# Fitting a minibinder to ribosomal protein L29

A helical surface rich in arginine and lysine poses a chemical problem. These side chains are charged at the tip, greasy along the stem and flexible throughout, so a binder must reconcile charge with shape while competing with water. Here the surface belongs to 50S ribosomal protein L29 from Planctomycetota, and the binder has 79 residues. No assay stands behind this work: every structure and every effect on binding is a model's prediction.

Target sequence: MKRENLEWQLNRASTELSACEKQLEQDGIAADRRELNPKWRNLSARCRQLRRRLIAVTKVEANNAEVTQRKEAKSAETASAS

Starting binder: PEEVIAALAKTVKAMGGTKDDAIDTATFYFEENPGEYSKEEQAEISRRLVESLIAEGVLSGEPALVDEVVDEVMANLNS

Predicted complex (target, then binder):
């Protein structure tokens, strides 16, 4: 799954969660009672899942960038000799 | 490394761009990569991450924020 798609989904889910929280505040629902709202729980769970996926992508990207940097250094060295 | 810091910063911004998001992202990343970074490297990367986020305008530029984030990340990793 592309990072850009995950970021887009997370941004939308976070916006929807924020809007849900504001609506609950207008309805007089305390912050500790938000967890009883099924819509809030579903949006919160989706945001949490998307955040975990982004952290996993970050680990993969960091690892790949380190490997690629070593390969590019070697390739540049070899290409210069050619 | 700059590539790691850039990837972490991008992830923190996607998560919400708060102090807590930066702490959680760095902590989870180092927990997923045990033994790859010394405690000094973990602190340095965390510091550079927060400084980068402040420079981008994601976090407020409070003087104590950098030290607070680094201290919390290191505390999480030591527990």
């Amino acid at each position: 799954m592309k990072r850009e798609n995950l970021e887009w989904q997370l941004n939308r889910a976070s916006t929807e969660l924020s809007a849900c929280e504001k609506q609950l505040e207008q309805d007089g629902i305390a912050a500790d009672r938000r967890e009883l709202n099924p819509k809030w729980r579903n949006l919160s769970a989706r945001c949490r899942q998307l955040r975990r996926r982004l952290i996993a992508v970050t680990k993969v990207e960091a690892n790949n960038a380190e490997v690629t940097q070593r390969k590019e250094a070697k390739s540049a060295e070899t290409a210069s000799a050619s | 490394p700059e590539e790691v810091i850039a990837a972490l910063a991008k992830t923190v911004k996607a998560m919400g761009g708060t102090k807590d998001d930066a702490i959680d992202t760095a902590t989870f990343y180092f927990e997923e990569n045990p033994g790859e970074y010394s405690k000094e490297e973990q602190a340095e990367i965390s510091r550079r991450l927060v400084e980068s986020l402040i420079a981008e305008g994601v976090l407020s530029g409070e003087p104590a924020l950098v030290d607070e984030v680094v201290d919390e990340v290191m505390a999480n990793l030591n527990s």

Each mutant is made from, and compared with, the best design so far, called the parent. Changes always refer to the binder. The first parent is the starting design, which the model cannot place on the target with confidence.

## Helix 1, helix 2 and the following loop

Could V4N, K10R and T11D together boost affinity for the target?

Result: No, they likely reduce it. These helix 1 changes make Val4 polar, keep a positive charge at position 10 and add a negative one beside it. Neither parent nor mutant docks reliably, so contacts cannot explain the drop.

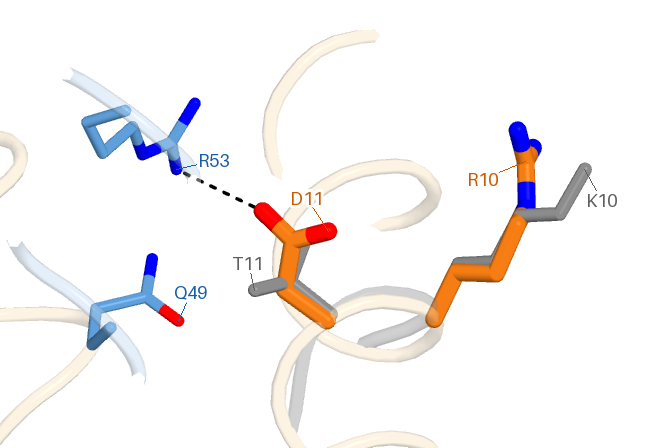
T11D and K10R near target Gln49 and Arg53, with the old binder laid onto the new pose, old side chains in gray, new ones in orange and target residues in blue. These views use one predicted model apiece and draw its polar contacts as dashes; the text counts only contacts that most of the models share.

Does F28Y favour binding or disfavour it?

Result: Neither, the model suggests. The change adds a hydroxyl to a ring in helix 2. Tyr28 rests against target Ile55, a natural partner for an aromatic face, whereas Phe28 had no dependable placement. That contact brings no clear advantage, and the parent stays.

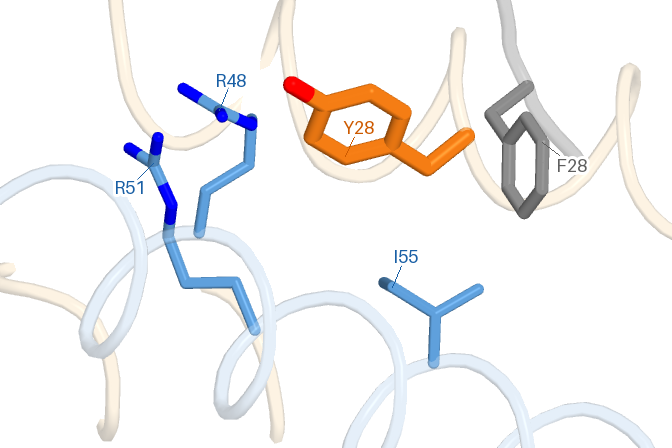
F28Y with target Arg48, Arg51 and Ile55.

Is the binder improved by K10E, T11S and Y37H?

Result: It appears not; predicted binding worsens. Helix 1 has a charge reversed and a methyl group removed, while the loop receives a smaller, more polar ring. Adding an acid to face a basic target is not enough here, and the pose remains uncertain.

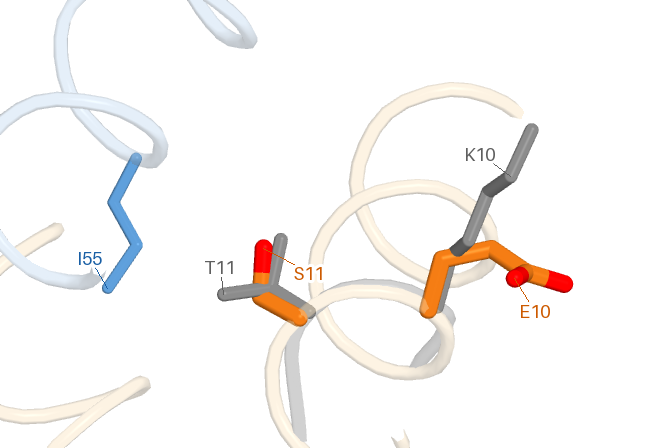
T11S and K10E near target Ile55, with the old binder laid onto the new pose.

Is the mutant with L8Y and Y37E a gain, a loss or neutral?

Result: A predicted loss. Helix 1 takes a bulky ring in place of Leu8, and the loop trades its Tyr37 ring for an acid. With no trustworthy pose, the cause is unresolved.

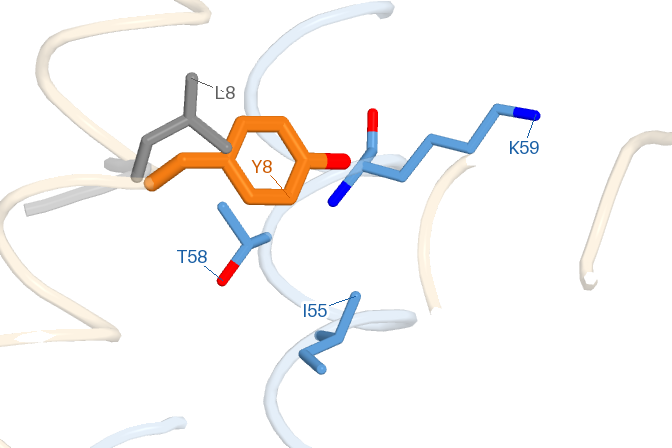
L8Y with target Ile55, Thr58 and Lys59.

Where does the mutant with M15D, Y29D and N33Q land relative to the parent?

Result: Below it in predicted binding. Large, mostly nonpolar side chains in helices 1 and 2 become short acids, and a loop amide lengthens. Losing greasy surface may be costly, but docking is too uncertain to show this.

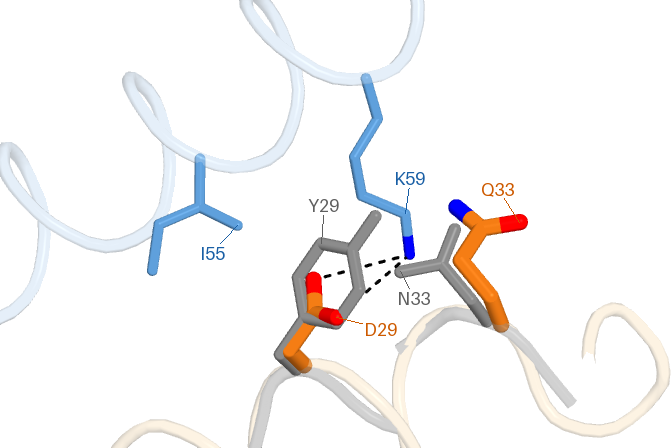
Y29D and N33Q near target Ile55 and Lys59, with the old binder laid onto the new pose.

What do L8H, M15D and Y29S do to binding?

Result: Reduced binding is predicted. Again the two helices exchange hydrophobic side chains for polar ones, and again no reliable pose emerges. This mutant shares M15D with the previous one, but neither isolates it.

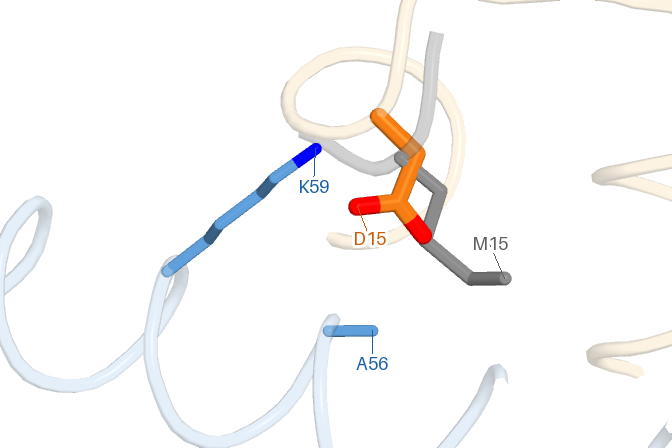
M15D near target Ala56 and Lys59, with the old binder laid onto the new pose.

Could K10E with T11N boost affinity?

Result: No, the pair likely reduces it. The charge reversal in helix 1 now sits beside asparagine, which generally suits helices poorly. No contacts can be trusted. All three mutants altering positions 10 and 11 together fall behind, so the starting design is still the parent.

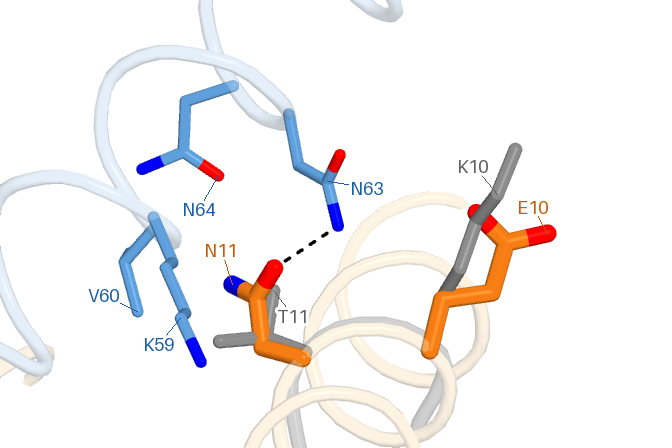
T11N and K10E near target Lys59, Val60, Asn63 and Asn64, with the old binder laid onto the new pose.

## The tip of helix 1 and the residues facing target Ile55 and Thr58

Does E3P favour binding or disfavour it?

Result: It favours it, by prediction. Where Glu3 had no settled position, Pro3 lies against target Ala65 and Gln69. Proline is well tolerated in a helix's first turn, and its compact ring may fit this patch better than a flexible acid. Removing a charge near target Glu66 could also help. This single change is carried forward.

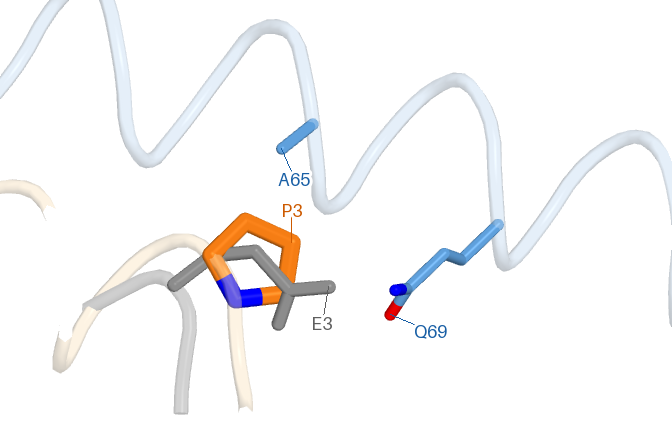
E3P with target Ala65 and Gln69.

Is this binder improved by L8M and F28Y?

Result: It appears so in the model. Met8 only grazes target Thr58, which Leu8 packed against, and Tyr28 keeps the ring contact with target Ile55. Elsewhere, binder Pro3 reaches target Ala62 and binder Asp21 forms a salt bridge with target Arg51, while binder Met15 leaves target Leu54.

The benefit may come from a small resettling of the interface. F28Y alone was neutral, but on a different parent, so neither change can take the credit. Both are kept.

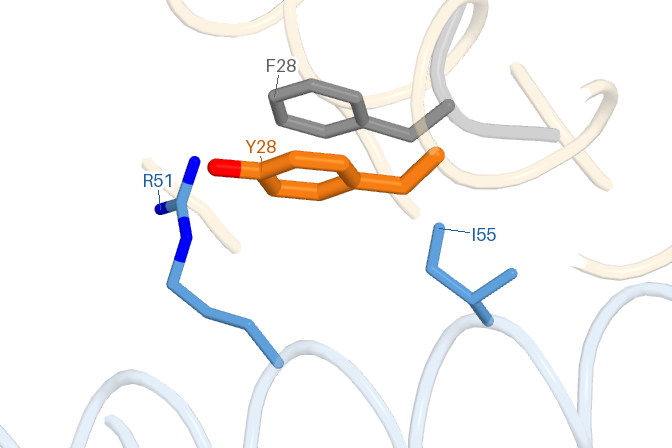
F28Y with target Arg51 and Ile55.

## Along the face from target Arg51 to Gln69

Is the mutant with P3Q, D24S and Y29E a gain, a loss or neutral?

Result: A large predicted loss. In the parent, Pro3 touches target Ala62, Ala65, Glu66 and Gln69. In helix 2, Asp24 pairs with target Arg51, and Tyr29 covers target Ile55, Thr58 and Lys59. The mutant gives up a rigid ring, an acid and an aromatic surface at once, and no longer docks convincingly. Any of the three could be responsible.

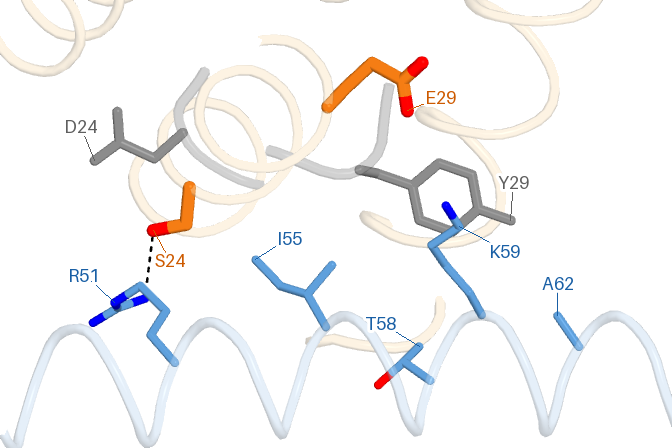
Y29E and D24S with target Arg51, Ile55, Thr58, Lys59 and Ala62.

Where does the mutant with A14Y and Y37M land relative to the parent?

Result: Far below it, the model predicts. Ala14 in helix 1 sits against target Glu7, and Tyr37 in the loop just brushes target Lys59. The mutant has no dependable pose. Tyrosine may crowd a space suited to a methyl group, though the lost loop ring could matter too.

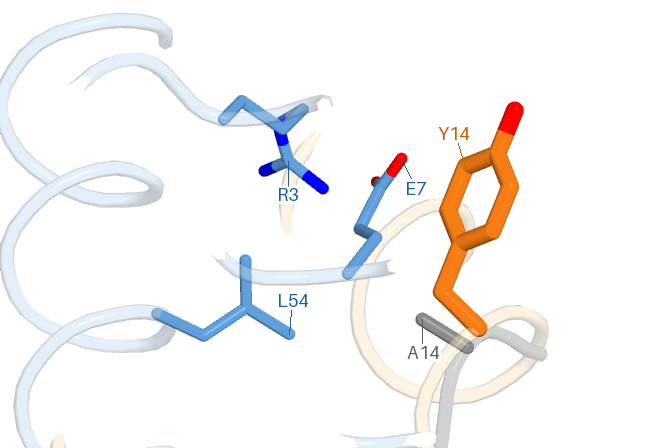
A14Y with target Arg3, Glu7 and Leu54.

What do M8F, M15Q and E32M do to binding?

Result: Predicted binding is greatly reduced. The parent's Met8 lightly touches target Thr58, and Met15 packs on target Arg51 and Ile55. Glu32 in helix 2 also meets that isoleucine and makes a salt bridge with target Arg52. A stiffer, bulkier residue at 8, a polar one at 15 or the missing charge at 32 could each explain why the pose becomes uncertain.

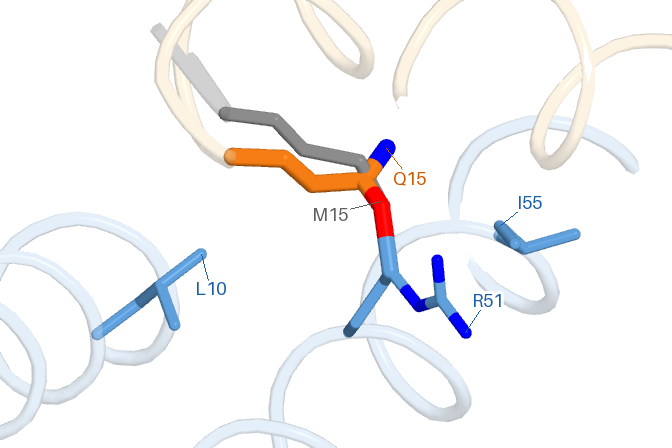
M15Q with target Leu10, Arg51 and Ile55.

Could D21E and Y29I boost affinity?

Result: No, they likely reduce it. Both helix 2 positions keep their partners: Glu21 pairs with target Arg51, and Ile29 contacts target Ile55, Thr58 and Lys59. Binder Met8 gains packing on target Thr58 and binder Thr11 on target Ile55, which binder Glu32 leaves. These contacts do not explain the decline. Perhaps branched isoleucine covers the patch less well than a flat ring, or the longer acid fits less neatly.

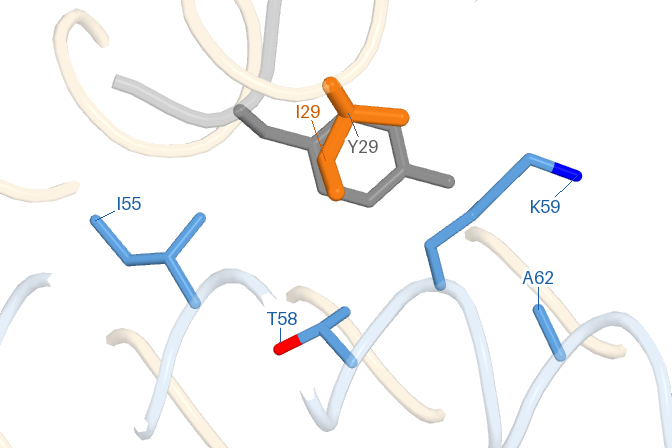
Y29I with target Ile55, Thr58, Lys59 and Ala62.

Do P3L and T25Y favour binding or disfavour it?

Result: They strongly disfavour it in the prediction. Leucine replaces the proline nestled against target Ala62, Ala65, Glu66 and Gln69. A large ring replaces Thr25 in helix 2, which only skims target Ile55. Confident docking disappears, possibly through crowding at either site. Both mutants that replace Pro3 fare badly, though each carries other changes.

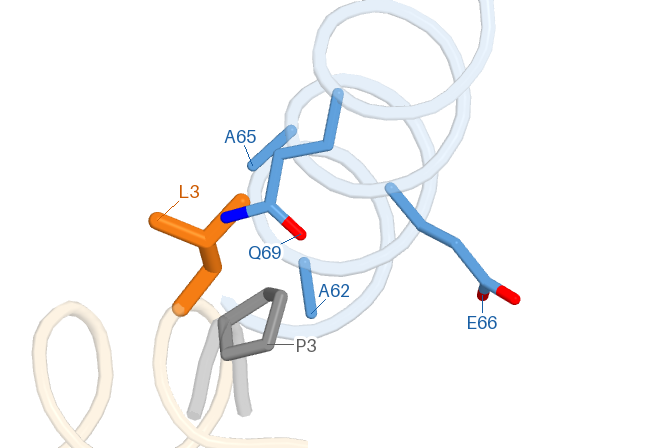
P3L with target Ala62, Ala65, Glu66 and Gln69, with the mutant laid onto the parent's pose.

Is the binder improved by K10S, D21P and Y29L?

Result: It appears not; predicted binding worsens sharply. The parent's Lys10 has a mixed role, pairing with target Glu61 while lying near the like charge of target Arg3. Serine removes both interactions. Pro21 cannot make the salt bridge to target Arg51 and may disturb helix 2, while Leu29 removes the ring over target Ile55, Thr58 and Lys59. No reliable pose survives to separate these effects.

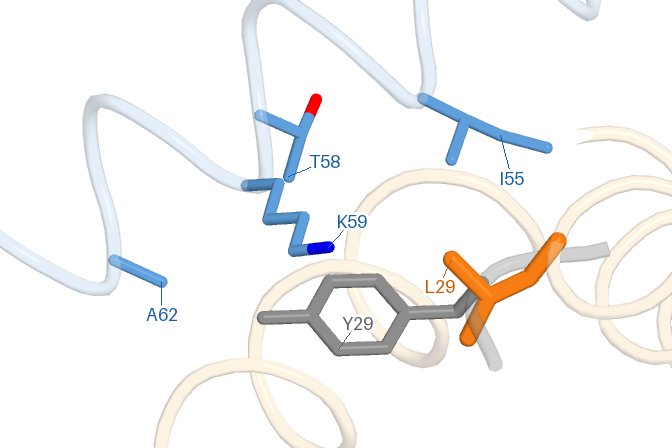
Y29L with target Ile55, Thr58, Lys59 and Ala62.

## Around target Arg51 and Lys59

Is the mutant with D24E, E31Q and E36D a gain, a loss or neutral?

Result: A predicted gain. Glu24 keeps the salt bridge to target Arg51 and also packs against it, plausibly through its extra methylene. The shorter Asp36 in the loop still pairs with target Lys59. Position 31 in helix 2 has no lasting target contact as acid or amide.

Elsewhere, binder Met8 settles on target Thr58 and binder Tyr28 on target Arg52. Binder Lys10 loses its bridge to target Glu61, and binder Glu32 leaves target Ile55. Closer packing with both altered acids still paired may explain the gain, but no change is isolated. All three pass to the new parent.

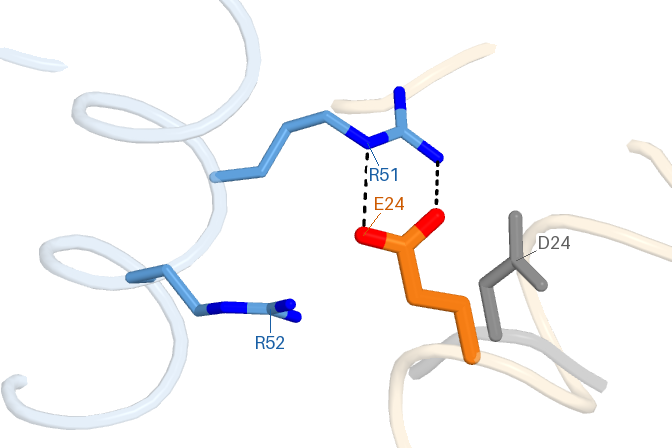
D24E with target Arg51 and Arg52.

Where does the mutant with I5V, K13R and Y29F land relative to the parent?

Result: Above it in predicted binding. Positions 5 and 13 in helix 1 make no steady target contact before or after. Phe29 retains the packing on target Ile55, Thr58 and Lys59, so the tyrosine hydroxyl seems dispensable. Binder Tyr37 gains a hydrogen bond to the same lysine. A less polar ring may suit this patch, although indirect effects from helix 1 cannot be excluded. All three changes are kept.

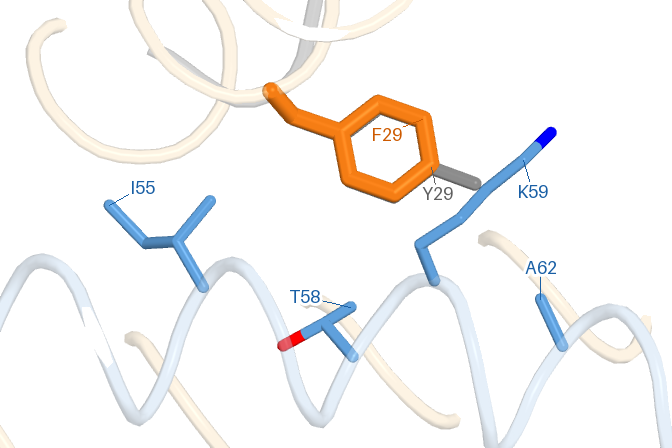
Y29F with target Ile55, Thr58, Lys59 and Ala62.

## The assembled interface

This last mutant is the best design overall, with a confidently modelled interface and far better predicted binding than the start. It carries E3P, I5V, L8M, K13R, D24E, F28Y, Y29F, E31Q and E36D.

Final binder: PEPVVAAMAKTVRAMGGTKDDAIETATYFFQENPGDYSKEEQAEISRRLVESLIAEGVLSGEPALVDEVVDEVMANLNS

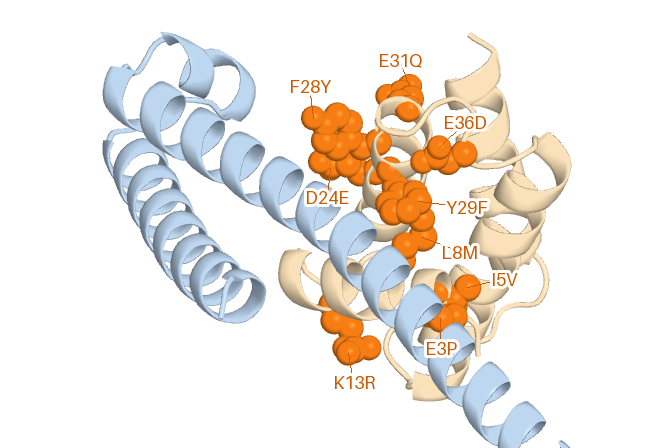
The whole final complex, with the target in pale blue, the binder in pale orange and side chains that differ from the start as orange spheres.

## What this target wants

The predictions favour a nonpolar centre flanked by acids. Binder rings Tyr28 and Phe29 cover target Ile55, extending to target Arg52 on one side and target Thr58 and Lys59 on the other. Binder Asp21 and Glu24 pair with target Arg51, which binder Met15 packs against and hydrogen-bonds through its backbone. Target Lys59 takes a salt bridge from binder Asp36, a hydrogen bond from Tyr37 and packing from Asn33.

Along helix 1, the predictions mostly favour compact side chains. Binder Pro3, the only change shown to help on its own, meets target Ala65, Glu66 and Gln69, and binder Val4 meets target Ala62. Binder Ala7 and flexible Met8 rest on target Thr58, binder Thr11 hydrogen-bonds to target Arg3 and Thr58, and binder Ala14 fits against target Glu7.

The predictions discourage replacing Pro3, putting bulky rings at binder positions 8, 14 or 25, making position 15 polar, losing the ring at 29 or 37, and removing the acids that face target Arg51. These cautions all come from combined changes, so each is tentative. Extra negative charge is no general remedy: the favoured acids are those placed within reach of a particular basic partner.